**One Antibody, One Acidic Surface: A Worked Example in Interface Design**

The target is a Colicin D immunity protein domain-containing protein from a Gammaproteobacteria bacterium, and the chain used here may be one domain of it. The binder is an antibody Fv, a heavy chain (H:) paired with a light chain (L:). Every structure and every binding effect described below was computed, not measured at the bench, so whether any of these designs really binds is unknown.

Target sequence: MITINLRESLIDLLRIIASVDEQLNYEKRVPIENVLDELICGWFDDLYNPNTTLFETAFNSQERRELDRFNYFFEKYVESIPDSPKLIDLQTSDEWKKIQSLANDTINKCGWDE

Starting design, heavy then light chain: VH: DVQLQESGPSLVKPSQTLSLTCSVTGDSITSGSWSWIRKFPGNRLEYMGYVSIVGYPYYNPSLKSRISITRDTSKNQYYLDLNSVTTEDTATYYCANNRMGYWGQGTLVTVSA VL: DIVLTQSPATLSVTPGNSVSLSCRASQSASFLFHWYQQKSHESPRLLIKFRSKLASGIPSRFSGSGSGTDFTLSINSVETEDFGMYFCQQRGSGSRTFGGGTKLEIK

Residues are numbered sequentially along each chain; those with a prefix belong to the binder, and those without belong to the target. The modelled surface is rich in acids: D37, E38, D45, D46, E79 and D83 all lie within it, with a greasy patch around I40, F44 and V78. In the starting pose, the heavy chain covers D45, D46 and N49. There H:S33 hydrogen-bonds to D46, H:Y50 to N49 and the backbone of D45, and H:R99 forms a salt bridge with E38. The light chain covers the greasy patch with L:F31 and L:F50, while L:K49, L:R51 and L:R91 pair with D37, E79 and D45. Each step below edits the best design so far, which at the outset is this one.

The opening step makes the edit H:I53S in CDR-H2. The variant's engagement with the target likely fades, by a plain margin. H:I53 gives a backbone hydrogen bond to D46 and lays its side chain against D46 and L47. Serine keeps the backbone bond and adds another hydrogen bond to D46, but the contact with L47 is gone. A likely reason is that a small polar side chain cannot replace isoleucine's greasy surface beside a leucine. The starting design remains the best so far.

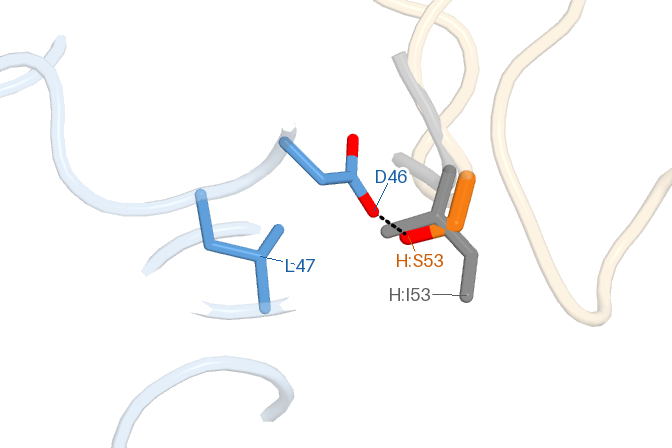
Close-up of H:I53S with target residues D46 and L47; the old side chain is gray, the new one orange and the target blue. Dashes in these pictures mark polar contacts in a single prediction; the discussion ignores those that don't recur across predictions.

The next step turns to CDR-L2 with L:F50V. The change seems to hurt predicted binding, and badly. L:F50 is a broad aromatic side chain resting against I40 and C41. With valine in its place, the modelled complex no longer settles into a pose that can be trusted, so there are no new contacts to read. Valine is greasy too, but much smaller, and may leave the space over I40 and C41 poorly filled. The edit is dropped.

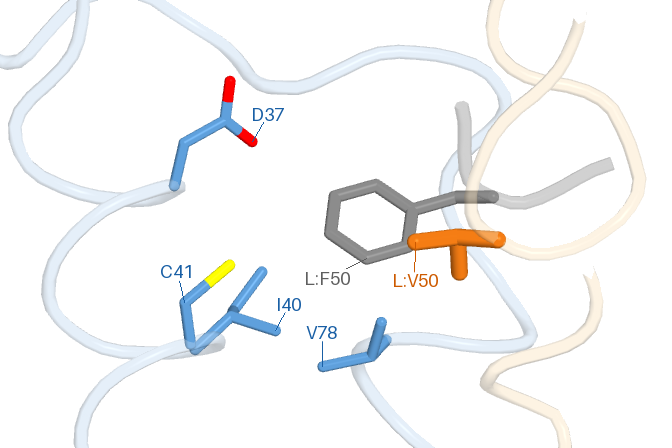
Close-up of L:F50V with target residues D37, I40, C41 and V78.

One position along, the edit is L:R51F. Status of L:R51F: predicted affinity much diminished versus the best design so far. L:R51 forms a salt bridge with E79, whereas phenylalanine finds no lasting partner on the target. L:K53 gains contacts with I81 and P82, but the hydrogen bond from H:N98 to the backbone of D45 disappears, as do contacts from L:K49 and L:F50. The simplest inference is that an uncharged ring cannot answer the negative charge of E79. Arginine stays.

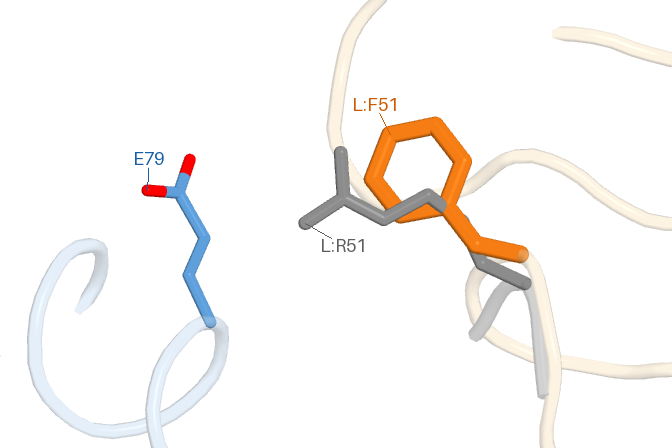
Close-up of L:R51F with target residue E79.

Four light-chain edits now come together: L:L32E + L:F50Y + L:R51N + L:K53S. The combination is likely a severe setback. In the best design so far, L:L32 touches F44, L:F50 covers I40 and C41, L:R51 pairs with E79, and L:K53 lies against D83. The variant yields no dependable pose, so the fate of each contact is unknown. Together the edits remove two positive charges and add a negative one opposite an acidic surface, which plausibly contributes, but no single edit can be blamed. None is kept.

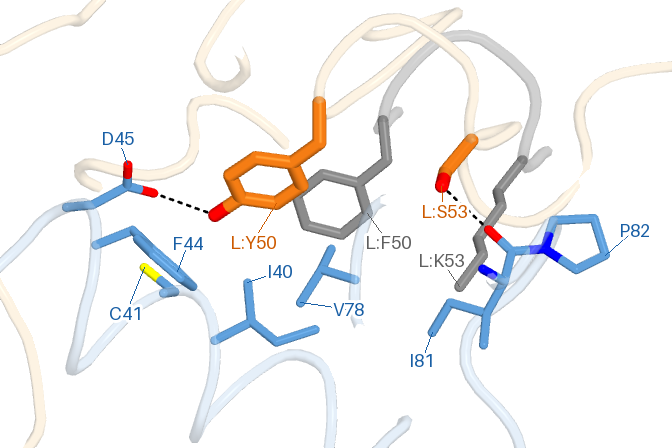
Close-up of L:F50Y and L:K53S with target residues I40, C41, F44, D45, V78, I81 and P82.

The heavy chain returns with H:V54P, again in CDR-H2. The modelled complex with this variant binds much less tightly than the best design so far. H:V54 nestles against N5 and L6; proline has only a marginal contact with S9. Further away, H:N98 and L:R96 both lose their hydrogen bonds to the backbone of D45. Proline is a rigid residue, and may disturb the loop that carries it. Valine is retained.

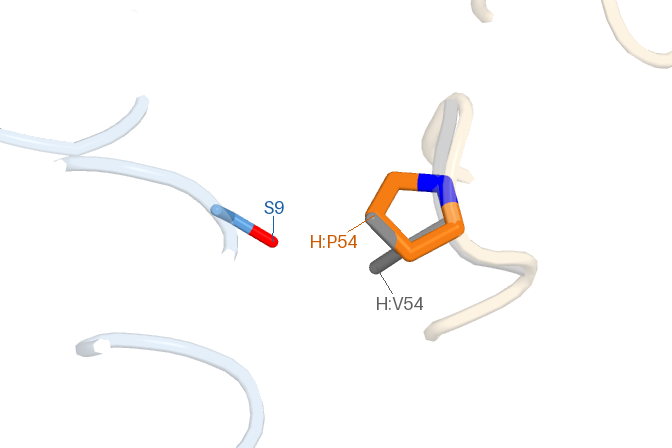
Close-up of H:V54P with target residue S9, the old binder laid onto the new pose.

The following step revisits CDR-L2 with L:F50I. The variant's engagement with the target likely fades, again by a large margin. Where phenylalanine covers I40 and C41, isoleucine makes only a glancing contact with V78. H:I53 also loses its contact with L47, and L:K49 its contact with D37. Isoleucine is greasy but has no ring, so it probably offers too little surface here. Phenylalanine stays in the best design so far.

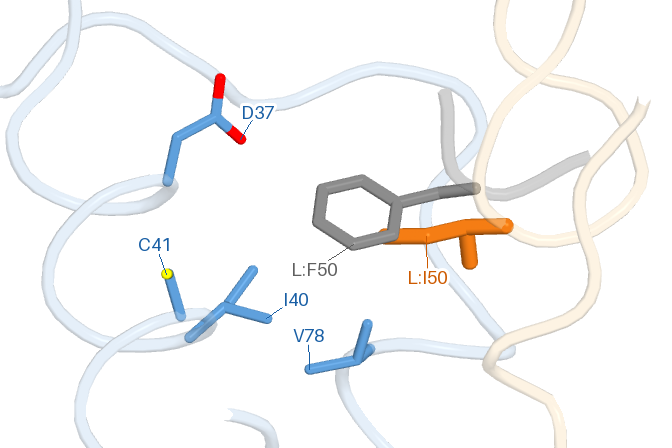
Close-up of L:F50I with target residues D37, I40, C41 and V78.

In CDR-H1, the edit is H:S33E. The change seems to hurt predicted binding severely. H:S33 hydrogen-bonds to D46, but glutamate brings a negative charge close to that same aspartate. The whole pose shifts, and H:Y50 loses its bond to the backbone of D45, H:I53 its contact with L47, and H:Y58 its contact with N49. Repulsion between like charges is the natural inference. Serine remains.

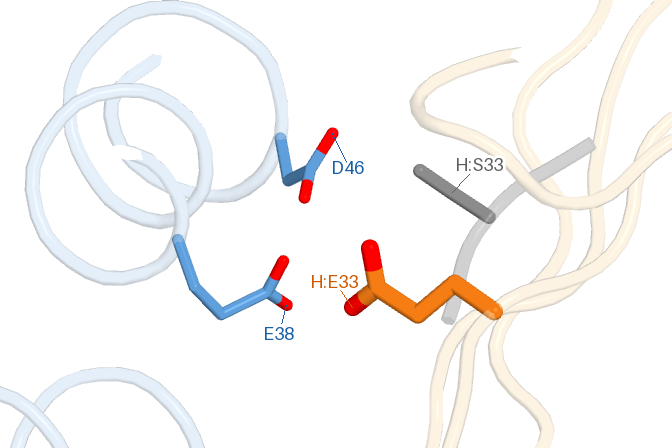
Close-up of H:S33E with target residues E38 and D46.

Another group follows in the light chain: L:F50R + L:K53R in CDR-L2 and L:R91H + L:G92K in CDR-L3. Status of the four edits: predicted affinity improved over the best design so far. L:R50 still rests against I40 and gains a salt bridge with D37. L:R53 keeps its contact with D83, now with a salt bridge, and hydrogen-bonds to the backbone of I81. L:H91 exchanges the old salt bridge with D45 for a hydrogen bond, and L:K92, like the glycine before it, has no stable contact. Added positive charge near D37 and D83 may well help, though the edits were not separated. All four are carried forward.

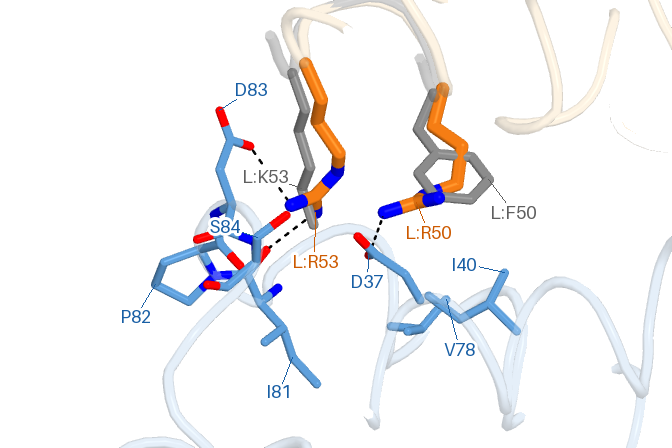
Close-up of L:K53R and L:F50R with target residues D37, I40, V78, I81, P82, D83 and S84.

On this new background come H:V54M + H:N98V + L:S56Y + L:H91L. The combination is likely a serious setback. H:M54 reaches L6, S9 and L47, where valine lay against N5. H:V98 loses the hydrogen bond that asparagine makes to the backbone of D45, and L:L91 touches D45 without the bond made by histidine. L:56 has no stable contact either way. The pose shifts, and although L:K49 and L:R50 gain salt bridges with D83, H:Y50 loses its hydrogen bond to N49. Losing polar partners around D45 may matter, but the culprit cannot be singled out. None of the four is kept.

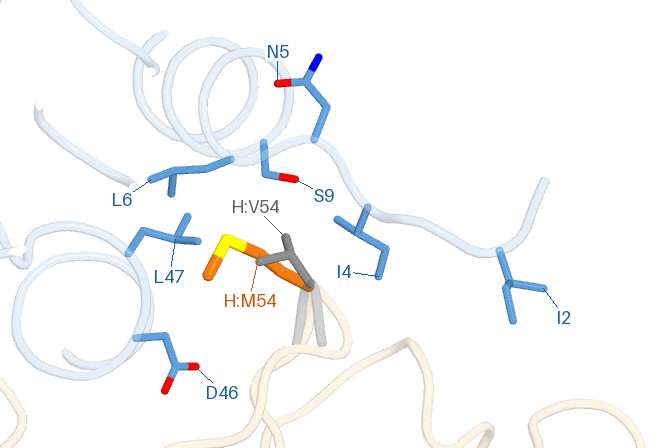
Close-up of H:V54M with target residues I2, I4, N5, L6, S9, D46 and L47.

The next set spans both chains: H:Y50N + H:G55H + L:F31Q + L:R96K. The modelled complex with this variant binds far less tightly than the best design so far. Before the edits, H:Y50 hydrogen-bonds to N49 and to the backbone of D45 and D46, H:G55 lies at the edge near I2, and L:R96 bonds to the backbone of D45. L:F31 spreads across I40, F44, E75, V78 and E79. Afterwards no reliable pose emerges. Losing two aromatic side chains at once is a plausible cause, but the edits cannot be told apart. All are discarded.

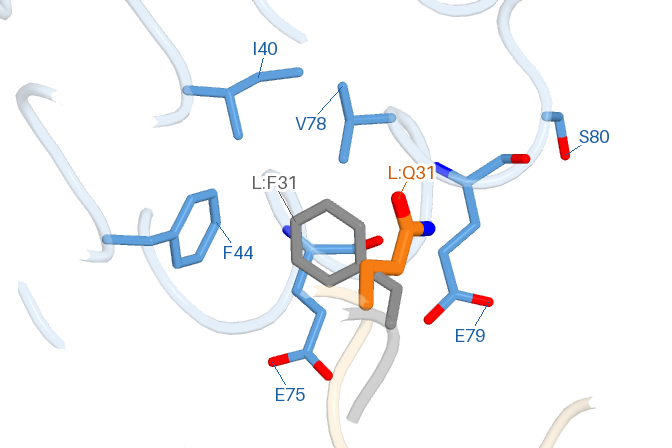
Close-up of L:F31Q with target residues I40, F44, E75, V78, E79 and S80, the variant laid onto the earlier design's pose.

A single edit in CDR-H3 comes next, H:R99K. The variant's engagement with the target likely intensifies. Lysine keeps what arginine had, a salt bridge with E38 and contact with C41. Around it, H:Y50 and H:I53 gain contact with D46, and H:I53 adds a backbone hydrogen bond there, while H:S33 gives up its own bond to D46. Lysine preserves the positive charge, which fits the kept salt bridge, but the contacts do not show why it should surpass arginine. The edit is carried forward.

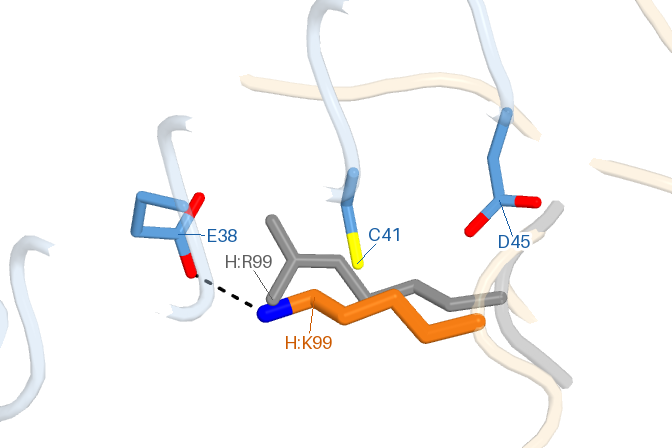
Close-up of H:R99K with target residues E38, C41 and D45.

Four more edits are then tried together: H:V54H + L:F31V + L:R51Y + L:R53I. The change seems to hurt predicted binding greatly. It replaces the valine beside N5, the phenylalanine across the greasy patch, the arginine paired with E79, and the arginine that touches D83 and bonds to the backbone of E79 and I81. No trustworthy pose results. Two positive charges facing acids are lost, a likely contributor, though the contributions stay mixed. The best design so far is unchanged.

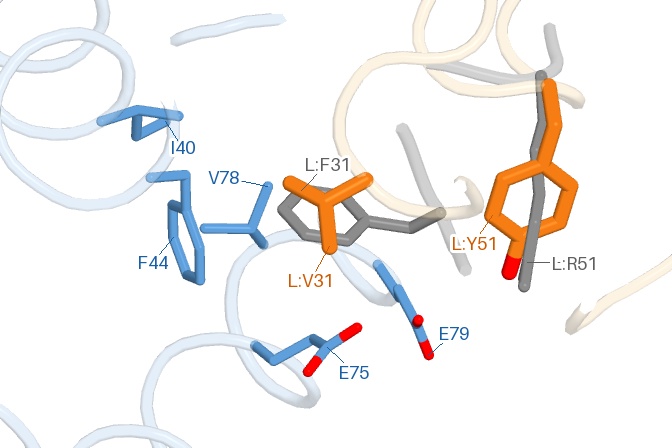
Close-up of L:F31V and L:R51Y with target residues I40, F44, E75, V78 and E79.

In CDR-L1, the edit is L:S30T. Status of L:S30T: predicted affinity retained from the best design so far. Serine only grazes E75, while threonine rests against it more fully. Threonine merely adds a methyl group and keeps the hydroxyl, so a small effect is unsurprising. With no predicted gain, serine stays.

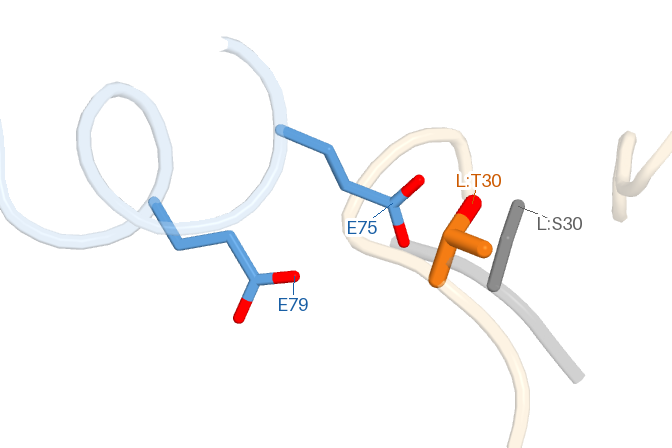
Close-up of L:S30T with target residues E75 and E79.

The next combination is H:S52Y + H:Y58W + H:K99Y + L:G94T. It is likely a heavy setback. H:S52 hydrogen-bonds to D46, H:Y58 lies against N49 and T52, H:K99 pairs with E38 and touches C41, and L:G94 comes only loosely near N49. The variant gives no pose firm enough to read. Tyrosine cannot supply lysine's charge to E38, which may be part of the cause, but the other edits are entangled with it. All four are dropped.

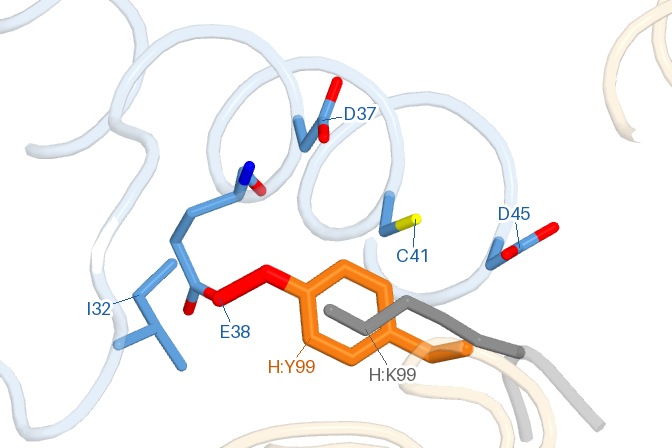
Close-up of H:K99Y with target residues I32, D37, E38, C41 and D45.

A lighter touch in CDR-L3 follows, L:S93G. The modelled complex with this variant binds as tightly as the best design so far. Neither serine nor glycine holds any steady contact with the target, so removing the small side chain costs nothing visible. Serine is left in place.

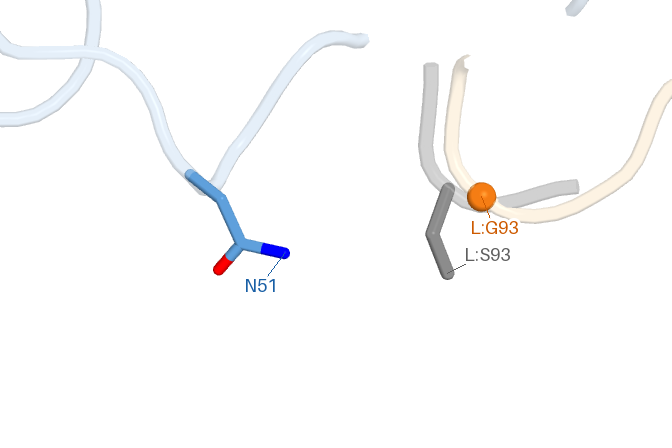
Close-up of L:S93G with target residue N51.

CDR-H2 is edited once more, with H:V54S. The variant's engagement with the target likely intensifies. Valine rests against N5, and so does serine, with no other recorded contact changing. A small polar side chain may simply suit a polar asparagine better, but the contacts alone do not explain the gain. Serine is carried forward.

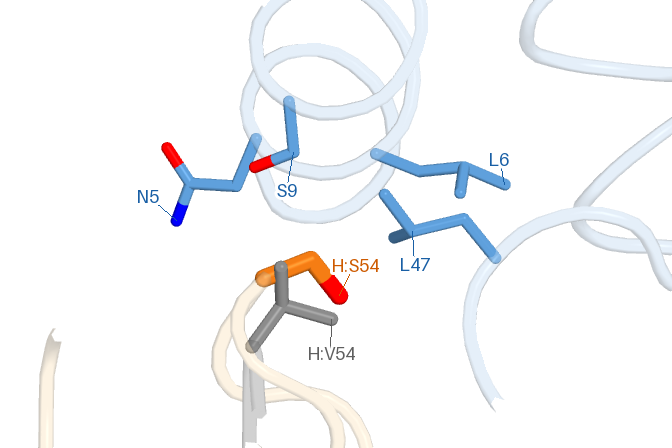
Close-up of H:V54S with target residues N5, L6, S9 and L47.

Against this design come H:D27L + H:Y58G + H:Y102L + L:F31Y. The change seems to hurt predicted binding badly. H:D27 touches P31, H:Y58 lies against N49, H:Y102 just reaches E33, and L:F31 again covers I40, F44, E75, V78 and E79. Once more, the model offers no pose worth interpreting. Glycine at H:58 removes a whole aromatic side chain, a plausible loss, but the result belongs to the group. None is kept.

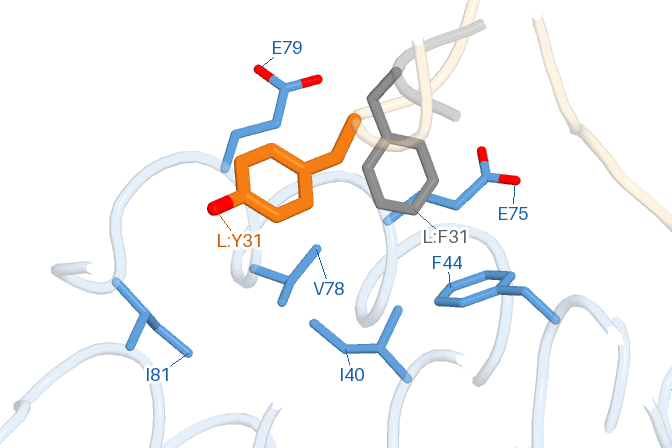
Close-up of L:F31Y with target residues I40, F44, E75, V78, E79 and I81.

The best design overall is therefore the one reached with H:V54S, which also carries H:R99K, L:F50R, L:K53R, L:R91H and L:G92K. It is predicted to bind far more tightly than the starting design, through an interface modelled with confidence.

Final design, heavy then light chain: VH: DVQLQESGPSLVKPSQTLSLTCSVTGDSITSGSWSWIRKFPGNRLEYMGYVSISGYPYYNPSLKSRISITRDTSKNQYYLDLNSVTTEDTATYYCANNKMGYWGQGTLVTVSA VL: DIVLTQSPATLSVTPGNSVSLSCRASQSASFLFHWYQQKSHESPRLLIKRRSRLASGIPSRFSGSGSGTDFTLSINSVETEDFGMYFCQQHKSGSRTFGGGTKLEIK

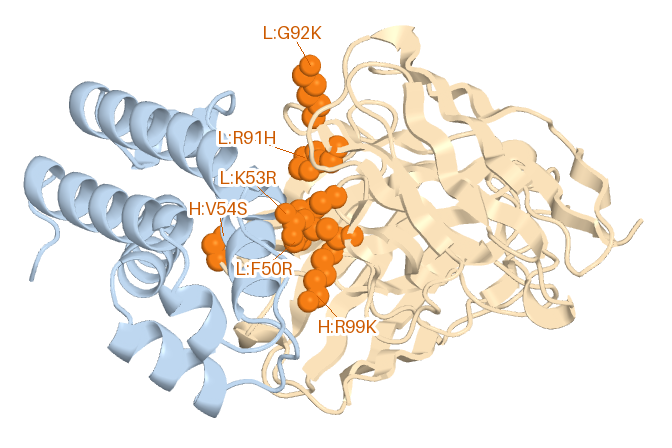
The whole final complex, with the target pale blue, the binder pale orange, and the side chains that differ from the start shown as orange spheres.

What the predictions favor on this target is, above all, positive charge set against its acids. L:K49 faces D37 and D83, L:R50 faces D37, L:R51 faces E79, L:R53 faces D83, L:R96 faces D45, and H:K99 faces E38. The case is clearest at L:51, where losing arginine alone is costly. At L:50, valine and isoleucine each fall well short of phenylalanine, while arginine appears in an improved group whose credit is shared.

The greasy patch seems to want a large aromatic at L:31, and H:Y50 and H:Y58 look worth keeping, though all three were changed only in company. H:I53 should stay greasy beside L47. H:54 favors a small side chain, serine over valine, and not proline; the bulkier choices failed only within groups. H:N98 and L:H91 supply hydrogen bonds at D45, and their value is likewise untested alone. L:30 and L:93 tolerate small changes.

What to avoid most is negative charge near D46, as H:S33E shows, and, more tentatively, swapping several contact residues at once.